Substitutions in a minibinder against a bacterial SprT-like domain-containing protein

The target is a bacterial SprT-like domain-containing protein: MSHNILITNLANHVFKILKQSKLFFRPMQRQKPVPKSARNFRLAYTNLKTGLICIDILTPRKRQPKKPSAVLRIIAHEIAHHQKPPYKQRFRGRIINRQHYPKFYKQVNKNIEKIKKDSLLGQYFK

The starting minibinder is: MEYKQYPVTFDGEELFITIIPLDEDEDPDTYFVQAEPFKEGEEPPNIYYEDFAELTKEEIEEIKQ

Backbone model:
């Protein structure tokens, strides 16, 4: 089974167990190896309006098949954006828009725990 | 698993740094870090890009200063 097909099947199974009927997965296209000098690199993105979750299924620098457990953690992270949308926080006298706030990460952990308890998906965390 | 966030200033920009346990580390001495700049008054975008840095433990300790 190809890496693309495997990851797509795993993503669809995550959507099923997390009851995310409106989300869909695509692998990221046309990625180049990340140079060692680069400070940031993109692992994924999601479209909150369409339900797209797009993940780079290869490692950033070596372009090797990413471990299924690593992809599953990223899927859990992207789903959490749909469960815990951005909110406005008053911080040091300012109102800032937050996307990666503490309750967001708590939701990521909840998603990961459900994935680990699933009989099929949990095998990748052993 | 607890995500630790650190408010820092980098290149004159205020942001939150979070250490992310992504389990894709091919080097056991590195960690993925996500940065969130302070975004004032902006409408949230429809597309969220997940940009990460891969940092050593030493680099992370320097950022926490």
């Amino acid at each position: 089974m190809s890496h693309n097909i495997l990851i797509t099947n795993l993503a669809n199974h995550v959507f099923k167990i997390l009851k995310q009927s409106k989300l869909f997965f695509r692998p990221m296209q046309r990625q180049k190896p990340v140079p060692k000098s680069a400070r940031n690199f993109r692992l994924a993105y999601t479209n909150l309006k369409t339900g797209l979750i797009c993940i780079d299924i290869l490692t950033p620098r070596k372009r090797q098949p990413k471990k299924p457990s690593a992809v599953l953690r990223i899927i859990a992270h992207e789903i959490a954006h749909h469960q815990k949308p951005p909110y406005k926080q008053r911080f040091r006298g300012r109102i800032i828009n937050r996307q990666h706030y503490p309750k967001f990460y708590k939701q990521v952990n909840k998603n990961i725990e459900k994935i680990k308890k699933d009989s099929l998906l949990g095998q990748y965390f052993k | 698993m607890e995500y630790k966030q650190y408010p820092v200033t980098f290149d004159g920009e205020e942001l939150f740094i979070t250490i992310i346990p992504l389990d894709e580390d091919e080097d056991p001495d590195t960690y993925f870090v996500q940065a969130e700049p302070f975004k004032e008054g902006e409408e949230p975008p429809n597309i969220y890009y997940e940009d990460f840095a891969e940092l050593t433990k030493e680099e992370i300790e320097e950022i926490k200063q």

All structures and changes in binding described here are predictions, not measurements.

The first candidate carries F52Y and A53M and is computed to be favorable relative to the starting design. Both positions lie in the binder's fourth strand, which pairs with a target strand. Y52 keeps the backbone hydrogen bond to target F41 and the packing on target L43. M53 reaches target R39, which alanine only grazes, so it may supply the gain, though it is not tested alone. This candidate becomes the parent, the design on which further substitutions are made.

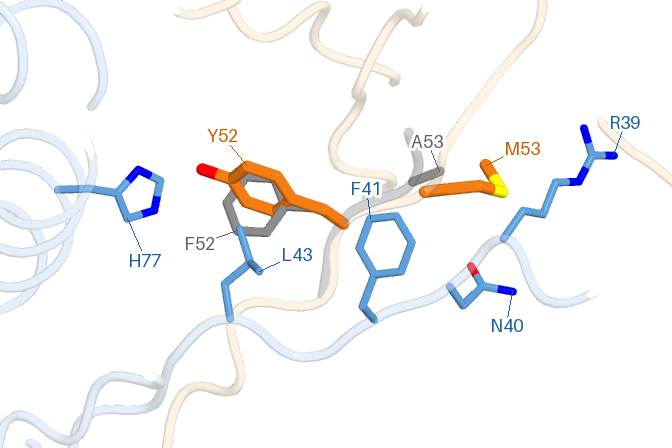
F52Y and A53M near target R39, F41 and L43, with old side chains gray, new ones orange and target residues blue. Each close-up shows one of several predicted models, with close polar atoms joined by dashes; the text follows the consensus of the predictions, so the two can differ.

F38I with Y49G is strongly disfavored by the calculation. In a binder loop, I38 still meets target F91 and I96 but loses R94, as does the salt bridge from binder E40. Glycine at 49 removes a ring that rests on target R42 and Y45, and probably loosens the fourth strand too. The parent stays.

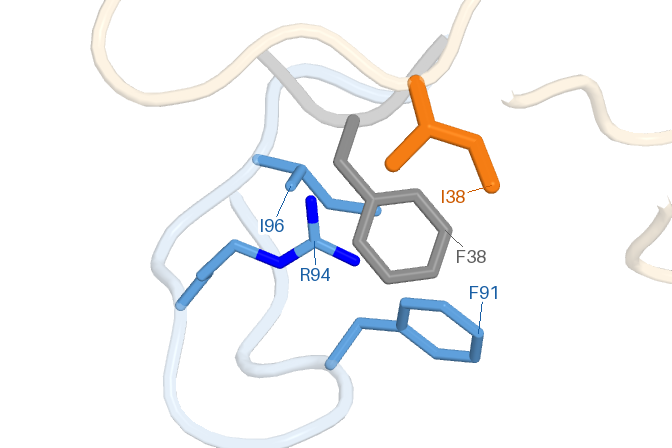
F38I beside target F91, R94 and I96.

Q5E with the reversion Y52F is expected to hurt. In the binder's first strand, Q5 hydrogen-bonds to target R98 and the backbone of H100, whereas E5 makes only a salt bridge to R98. F52 retains the contacts of the tyrosine and adds packing on target F41, so the lost bond to H100 is a plausible cost.

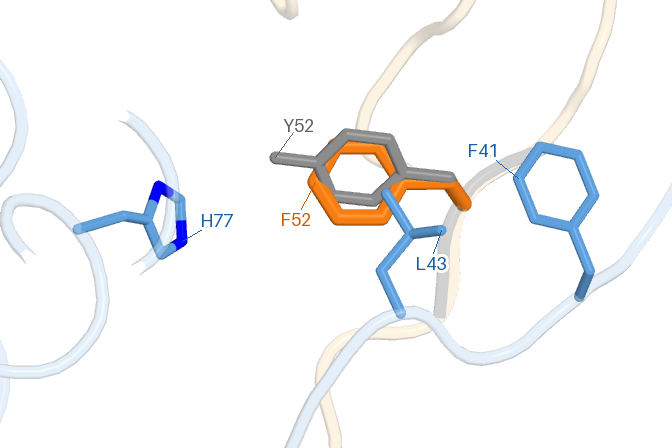
Y52F with target F41, L43 and H77.

Together, I47Y and E50R are predicted to be very damaging. In the fourth strand, Y47 keeps the packing on target Y45 and N47 and adds a hydrogen bond to N47. Binder E50 hydrogen-bonds to a cluster of target histidines, H77, H81 and H100. R50 keeps the bond to H77 alone and lies against target L43 and I74, suggesting that a long cation fits the cluster less well than a carboxylate.

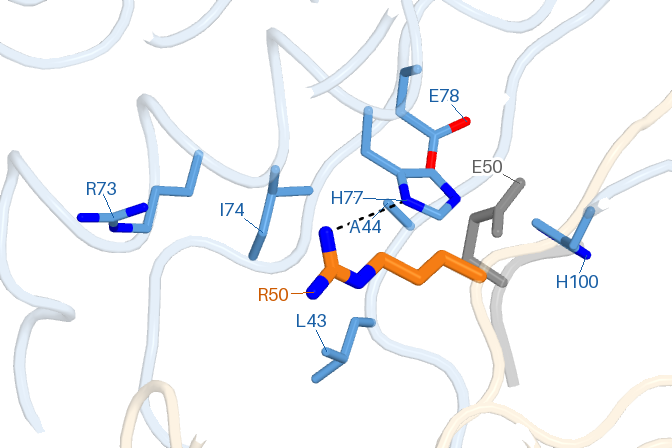
E50R among target L43, I74, H77, E78 and H100.

Pairing Q34N with E50R is computed to be unfavorable. In the third strand, the shorter N34 hydrogen-bonds to target H100 in place of Y105. R50 again gives up the bonds to target H81 and H100. Arginine removes the like-charge pairing of binder E50 with target E78, but any relief appears too small to compensate.

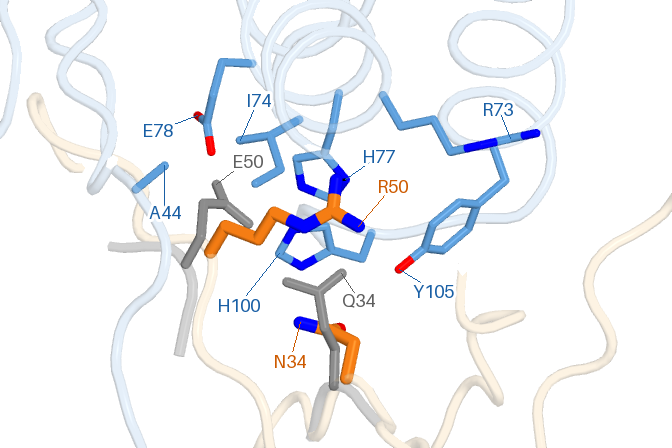
E50R and Q34N near target H77, E78, H100 and Y105.

The calculation disfavors E50T with E59W. T50 hydrogen-bonds to target H77 and E78 but no longer reaches H81 or H100. In the binder's helix, W59 drops the glutamate's salt bridge to target R39 and finds no lasting contact of its own. Either loss could contribute.

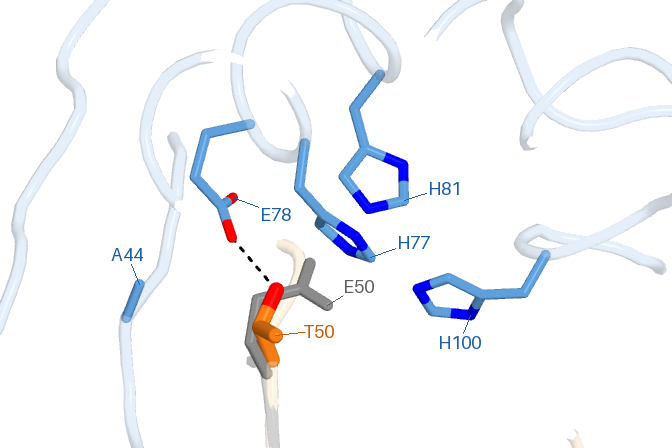
E50T with target A44, H77, E78, H81 and H100.

M53R with E59R is predicted to be tolerated, without gain, and the parent is retained. R53 packs against target R39 and N40, at the price of placing its positive charge near R39. R59 loses the salt bridge to that same arginine, which suggests the bridge is dispensable and points to position 50 as the likelier cost in the preceding candidate.

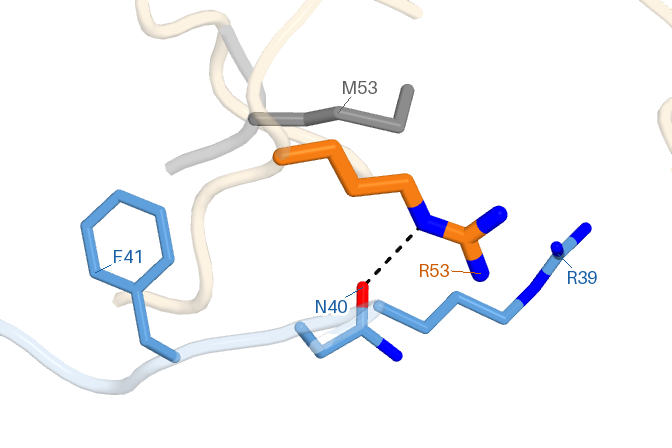
M53R beside target R39, N40 and F41.

A candidate with M1Y and E50W is expected to hurt binding. Binder residue 1 hydrogen-bonds to target N109 through its backbone, which tyrosine does as well. W50 packs on target L43, I74 and H77 but forms no hydrogen bonds with the histidines. Hydrophobic bulk seems a poor replacement for that polar network.

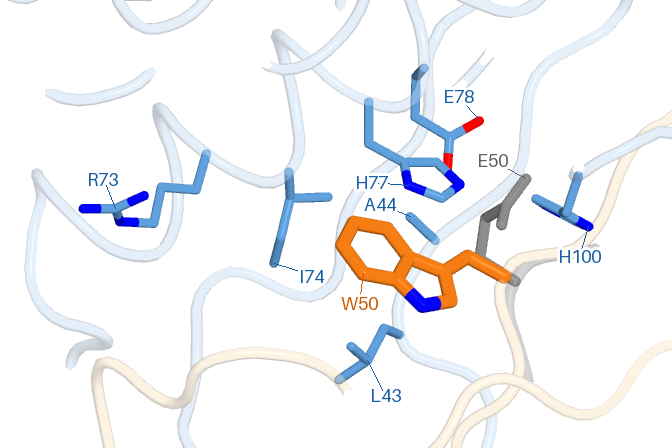
E50W among target L43, I74, H77 and H100.

Q34R combined with Y49G is computed to be highly unfavorable. R34 preserves the glutamine's contacts with target H100 and Y105 and also touches H77. G49 once more gives up the packing on target R42 and Y45. The glycine is the more obvious suspect, although the arginine may share the responsibility.

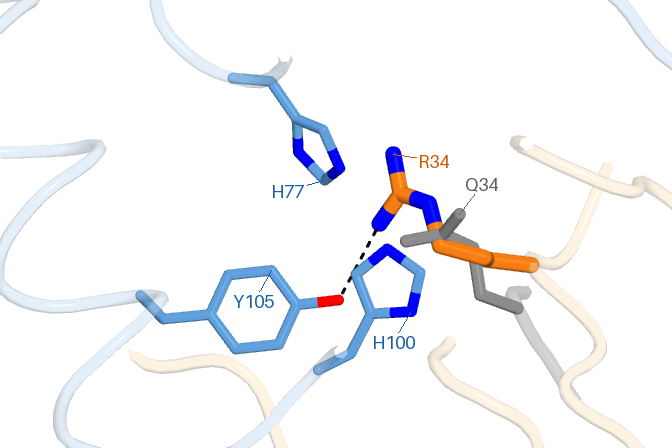
Q34R with target H77, H100 and Y105.

Y3T and P7V, near the binder's N terminus, are together predicted to be damaging. The smaller T3 still touches target Y105 but falls short of N109, while V7 sits on target F91 much as proline does. Thinner coverage of the target helix bearing Y105 and N109 may explain the result.

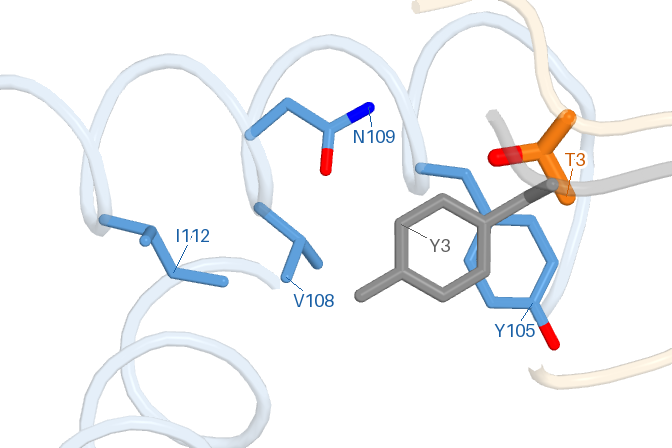
Y3T facing target Y105, V108, N109 and I112.

Q5E with K39G is disfavored by the calculation. E5 again trades hydrogen bonds to target R98 and H100 for a salt bridge to R98. In the loop after the third strand, G39 keeps a backbone bond to target N97 but loses the lysine's bond to Q99. Neither candidate containing E5 suggests that charge pairing here is enough to help.

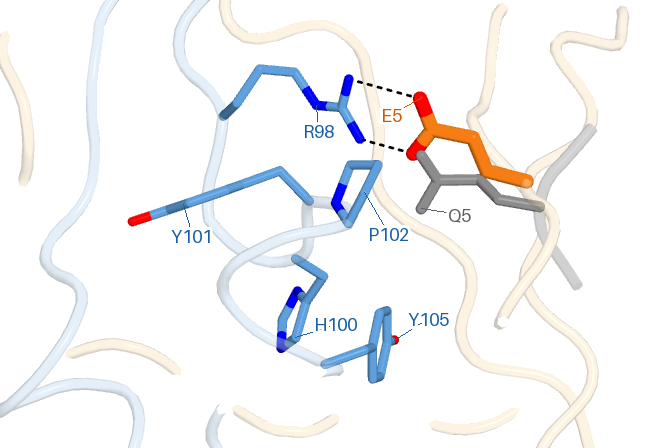
Q5E near target R98, H100, Y101, P102 and Y105.

The conservative pair I20V and D51E is expected to make little difference and is not carried forward. At loop position 20, isoleucine and valine both merely brush target Y105. At 51, either acid lies against target R42 and forms a salt bridge with it, so the local chemistry is essentially unchanged.

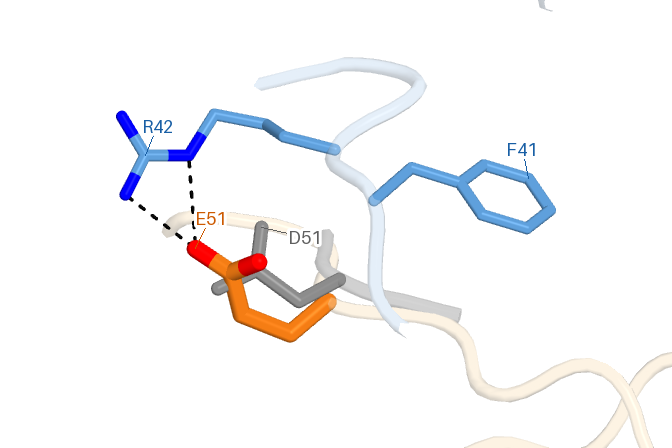
D51E beside target F41 and R42.

F16E and T18I, both in the second strand, are predicted to be severely damaging as a pair. The F16 ring covers target F91, I96 and R98. Glutamate forms a salt bridge with R98 and still touches F91, but leaves I96. I18 adds target H100 to its contact with Y105. The binder shifts on the target and loses contacts near its N terminus, perhaps because a charge cannot replace the ring on this largely nonpolar patch.

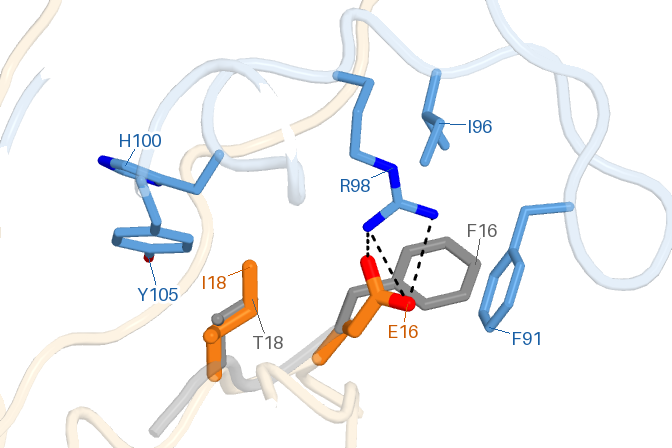
F16E and T18I with target F91, I96, R98, H100 and Y105, the parent overlaid on the new pose.

The calculation strongly disfavors F38L with E40L. Like isoleucine before it, L38 contacts target F91 and I96 but not R94. L40 gives up both packing and a salt bridge with R94 and makes only glancing contact elsewhere. Both substitutions release the same target arginine, which suggests that it helps anchor this binder loop.

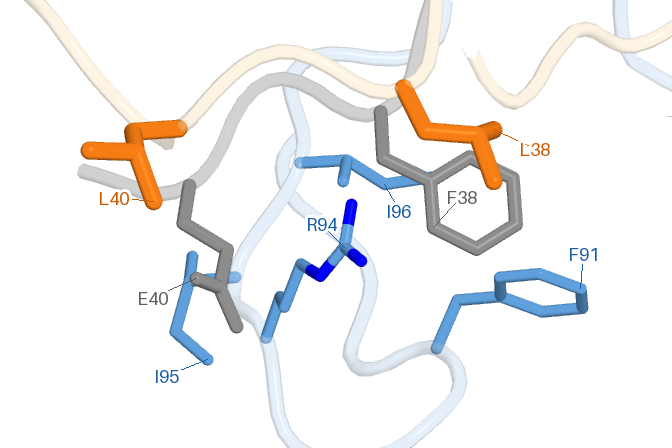
F38L and E40L near target F91, R94, I95 and I96.

Y48Q with Y49E is computed to be about neutral, leaving the parent in place. Q48 keeps the backbone bond to target T46, loses the contact with P86 and gains a hydrogen bond to Q99. E49 leaves target Y45 but still lies along R42, now with a salt bridge. Read alongside the glycine candidates, this suggests that position 49 needs a side chain that engages R42, though not necessarily a ring.

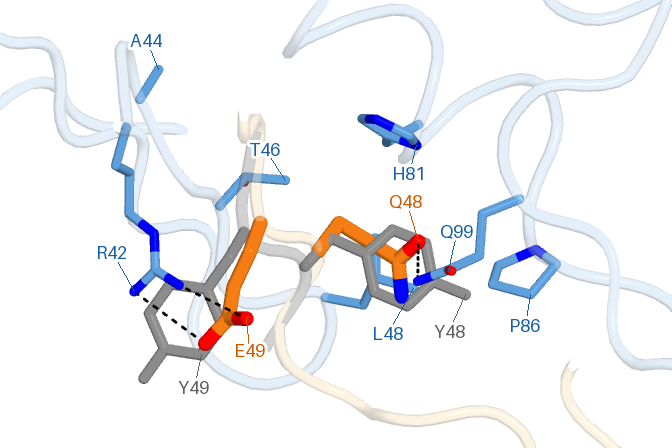
Y48Q and Y49E with target R42, T46, P86 and Q99.

Q5I with E54F is predicted to be advantageous. I5 exchanges the glutamine's hydrogen bonds for packing on target Y101, P102 and Y105. In the fourth strand, F54 forgoes a salt bridge to target R61 and spreads over P60 and R61 as well as R39 and F41. Each substitution appears to bury nonpolar surface that the polar residue uses poorly, but their shares cannot be separated. This candidate becomes the parent.

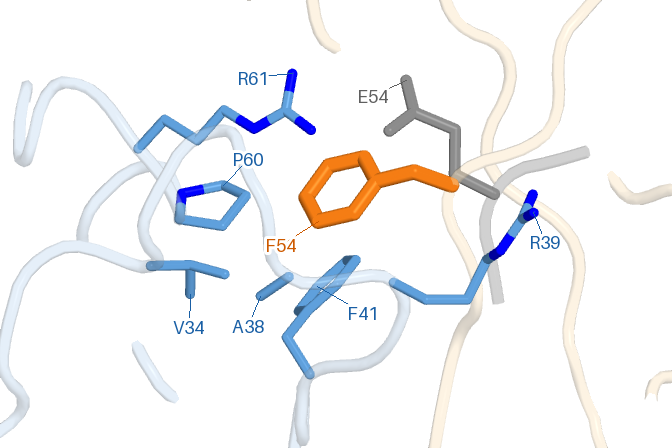
E54F among target V34, R39, F41, P60 and R61.

On this parent, E36R with N46S is expected to hurt greatly. E36, in the third strand, rests on target R98 and Q99 and hydrogen-bonds to the backbone of Q99 and H100. R36 loses all of this, plausibly because it cannot accept hydrogen bonds and is repelled by R98. In a binder loop, S46 keeps the backbone bond to target L48 but no longer touches K49.

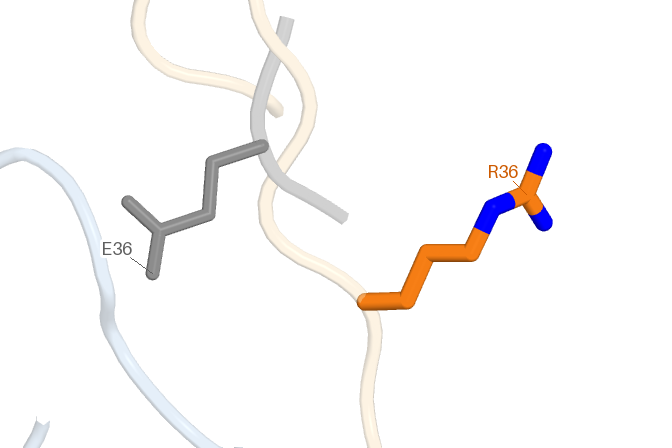
E36R, with the parent overlaid on the new pose.

I20Y with F32L is favored by the calculation. Where isoleucine scarcely reaches the target, Y20 lies along its helix, against Y105, V108, N109 and I112, and hydrogen-bonds to N109. L32, in the third strand, keeps the phenylalanine's contact with target F41. The tyrosine's reach is the likelier source of the gain, though it is not isolated. Both substitutions enter the parent.

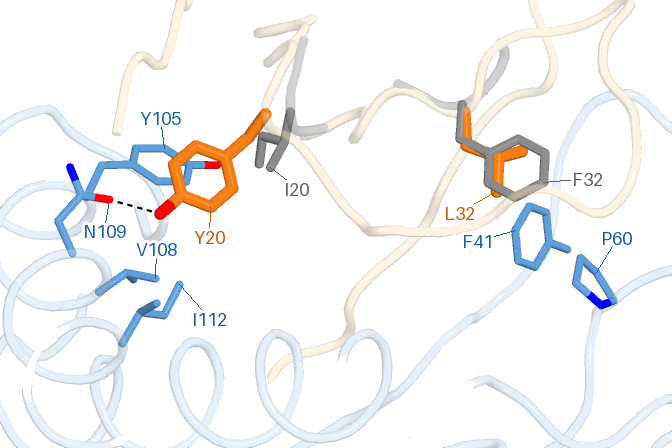
I20Y and F32L with target F41, Y105, V108, N109 and I112.

Y49G with the reversion F54E is computed to be very unfavorable. Glycine again strips the packing from target R42 and Y45. E54 recovers the salt bridge to target R61 and stays on F41, but loses the ring's packing on V34, R39, P60 and R61. Both changes probably contribute.

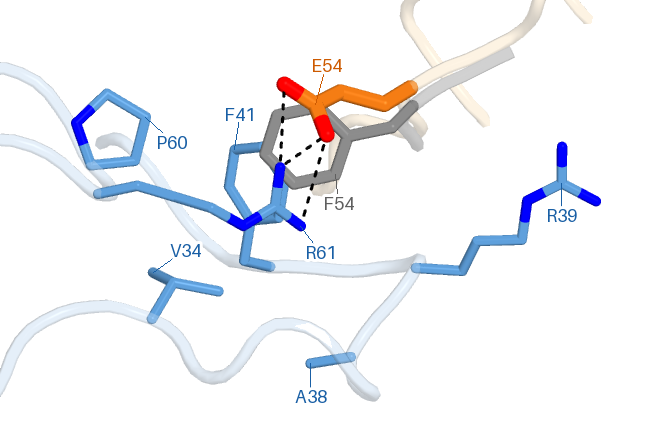
F54E among target V34, R39, F41, P60 and R61.

The best design overall carries Q5I, I20Y, F32L, F52Y, A53M and E54F, and is computed to be far more favorable than the start, with a confidently predicted interface: MEYKIYPVTFDGEELFITIYPLDEDEDPDTYLVQAEPFKEGEEPPNIYYEDYMFLTKEEIEEIKQ

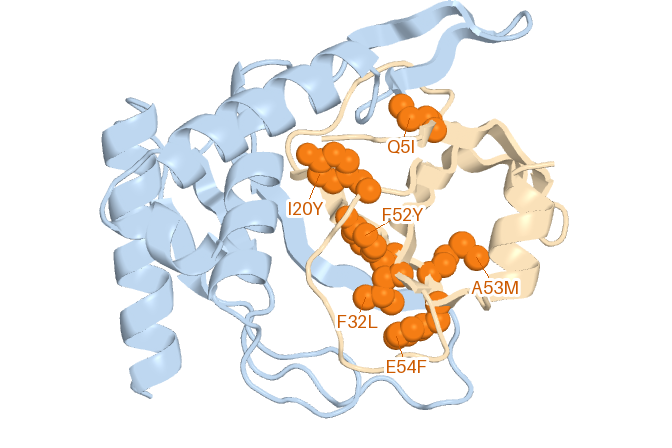
The final complex, with the target pale blue, the binder pale orange and side chains that differ from the start as orange spheres.

The predictions favor a binder whose fourth strand pairs with the target backbone between R39 and T46 and presents glutamate at 50 to target H77, H81 and H100. Along that strand, they favor tyrosine at 49, or glutamate when accompanied by Q48, and either acid at 51, both positions engaging target R42. They also favor keeping binder E36 against the backbone of target Q99 and H100, and binder F16, F38 and E40 around target F91, R94 and I96.

The predicted gains come with added packing: isoleucine at binder position 5 and tyrosine at 20 around target Y105, methionine at 53 on target R39, and phenylalanine at 54 by target F41 and P60. The calculations argue against glycine at 49, arginine, threonine or tryptophan at 50, arginine at 36, glutamate at 5 or 16, and aliphatic replacements at 38 and 40. Although the target is rich in basic residues, placing a new acid opposite an arginine never comes with a predicted improvement. Because every candidate changes two positions, these preferences for individual residues remain inferences.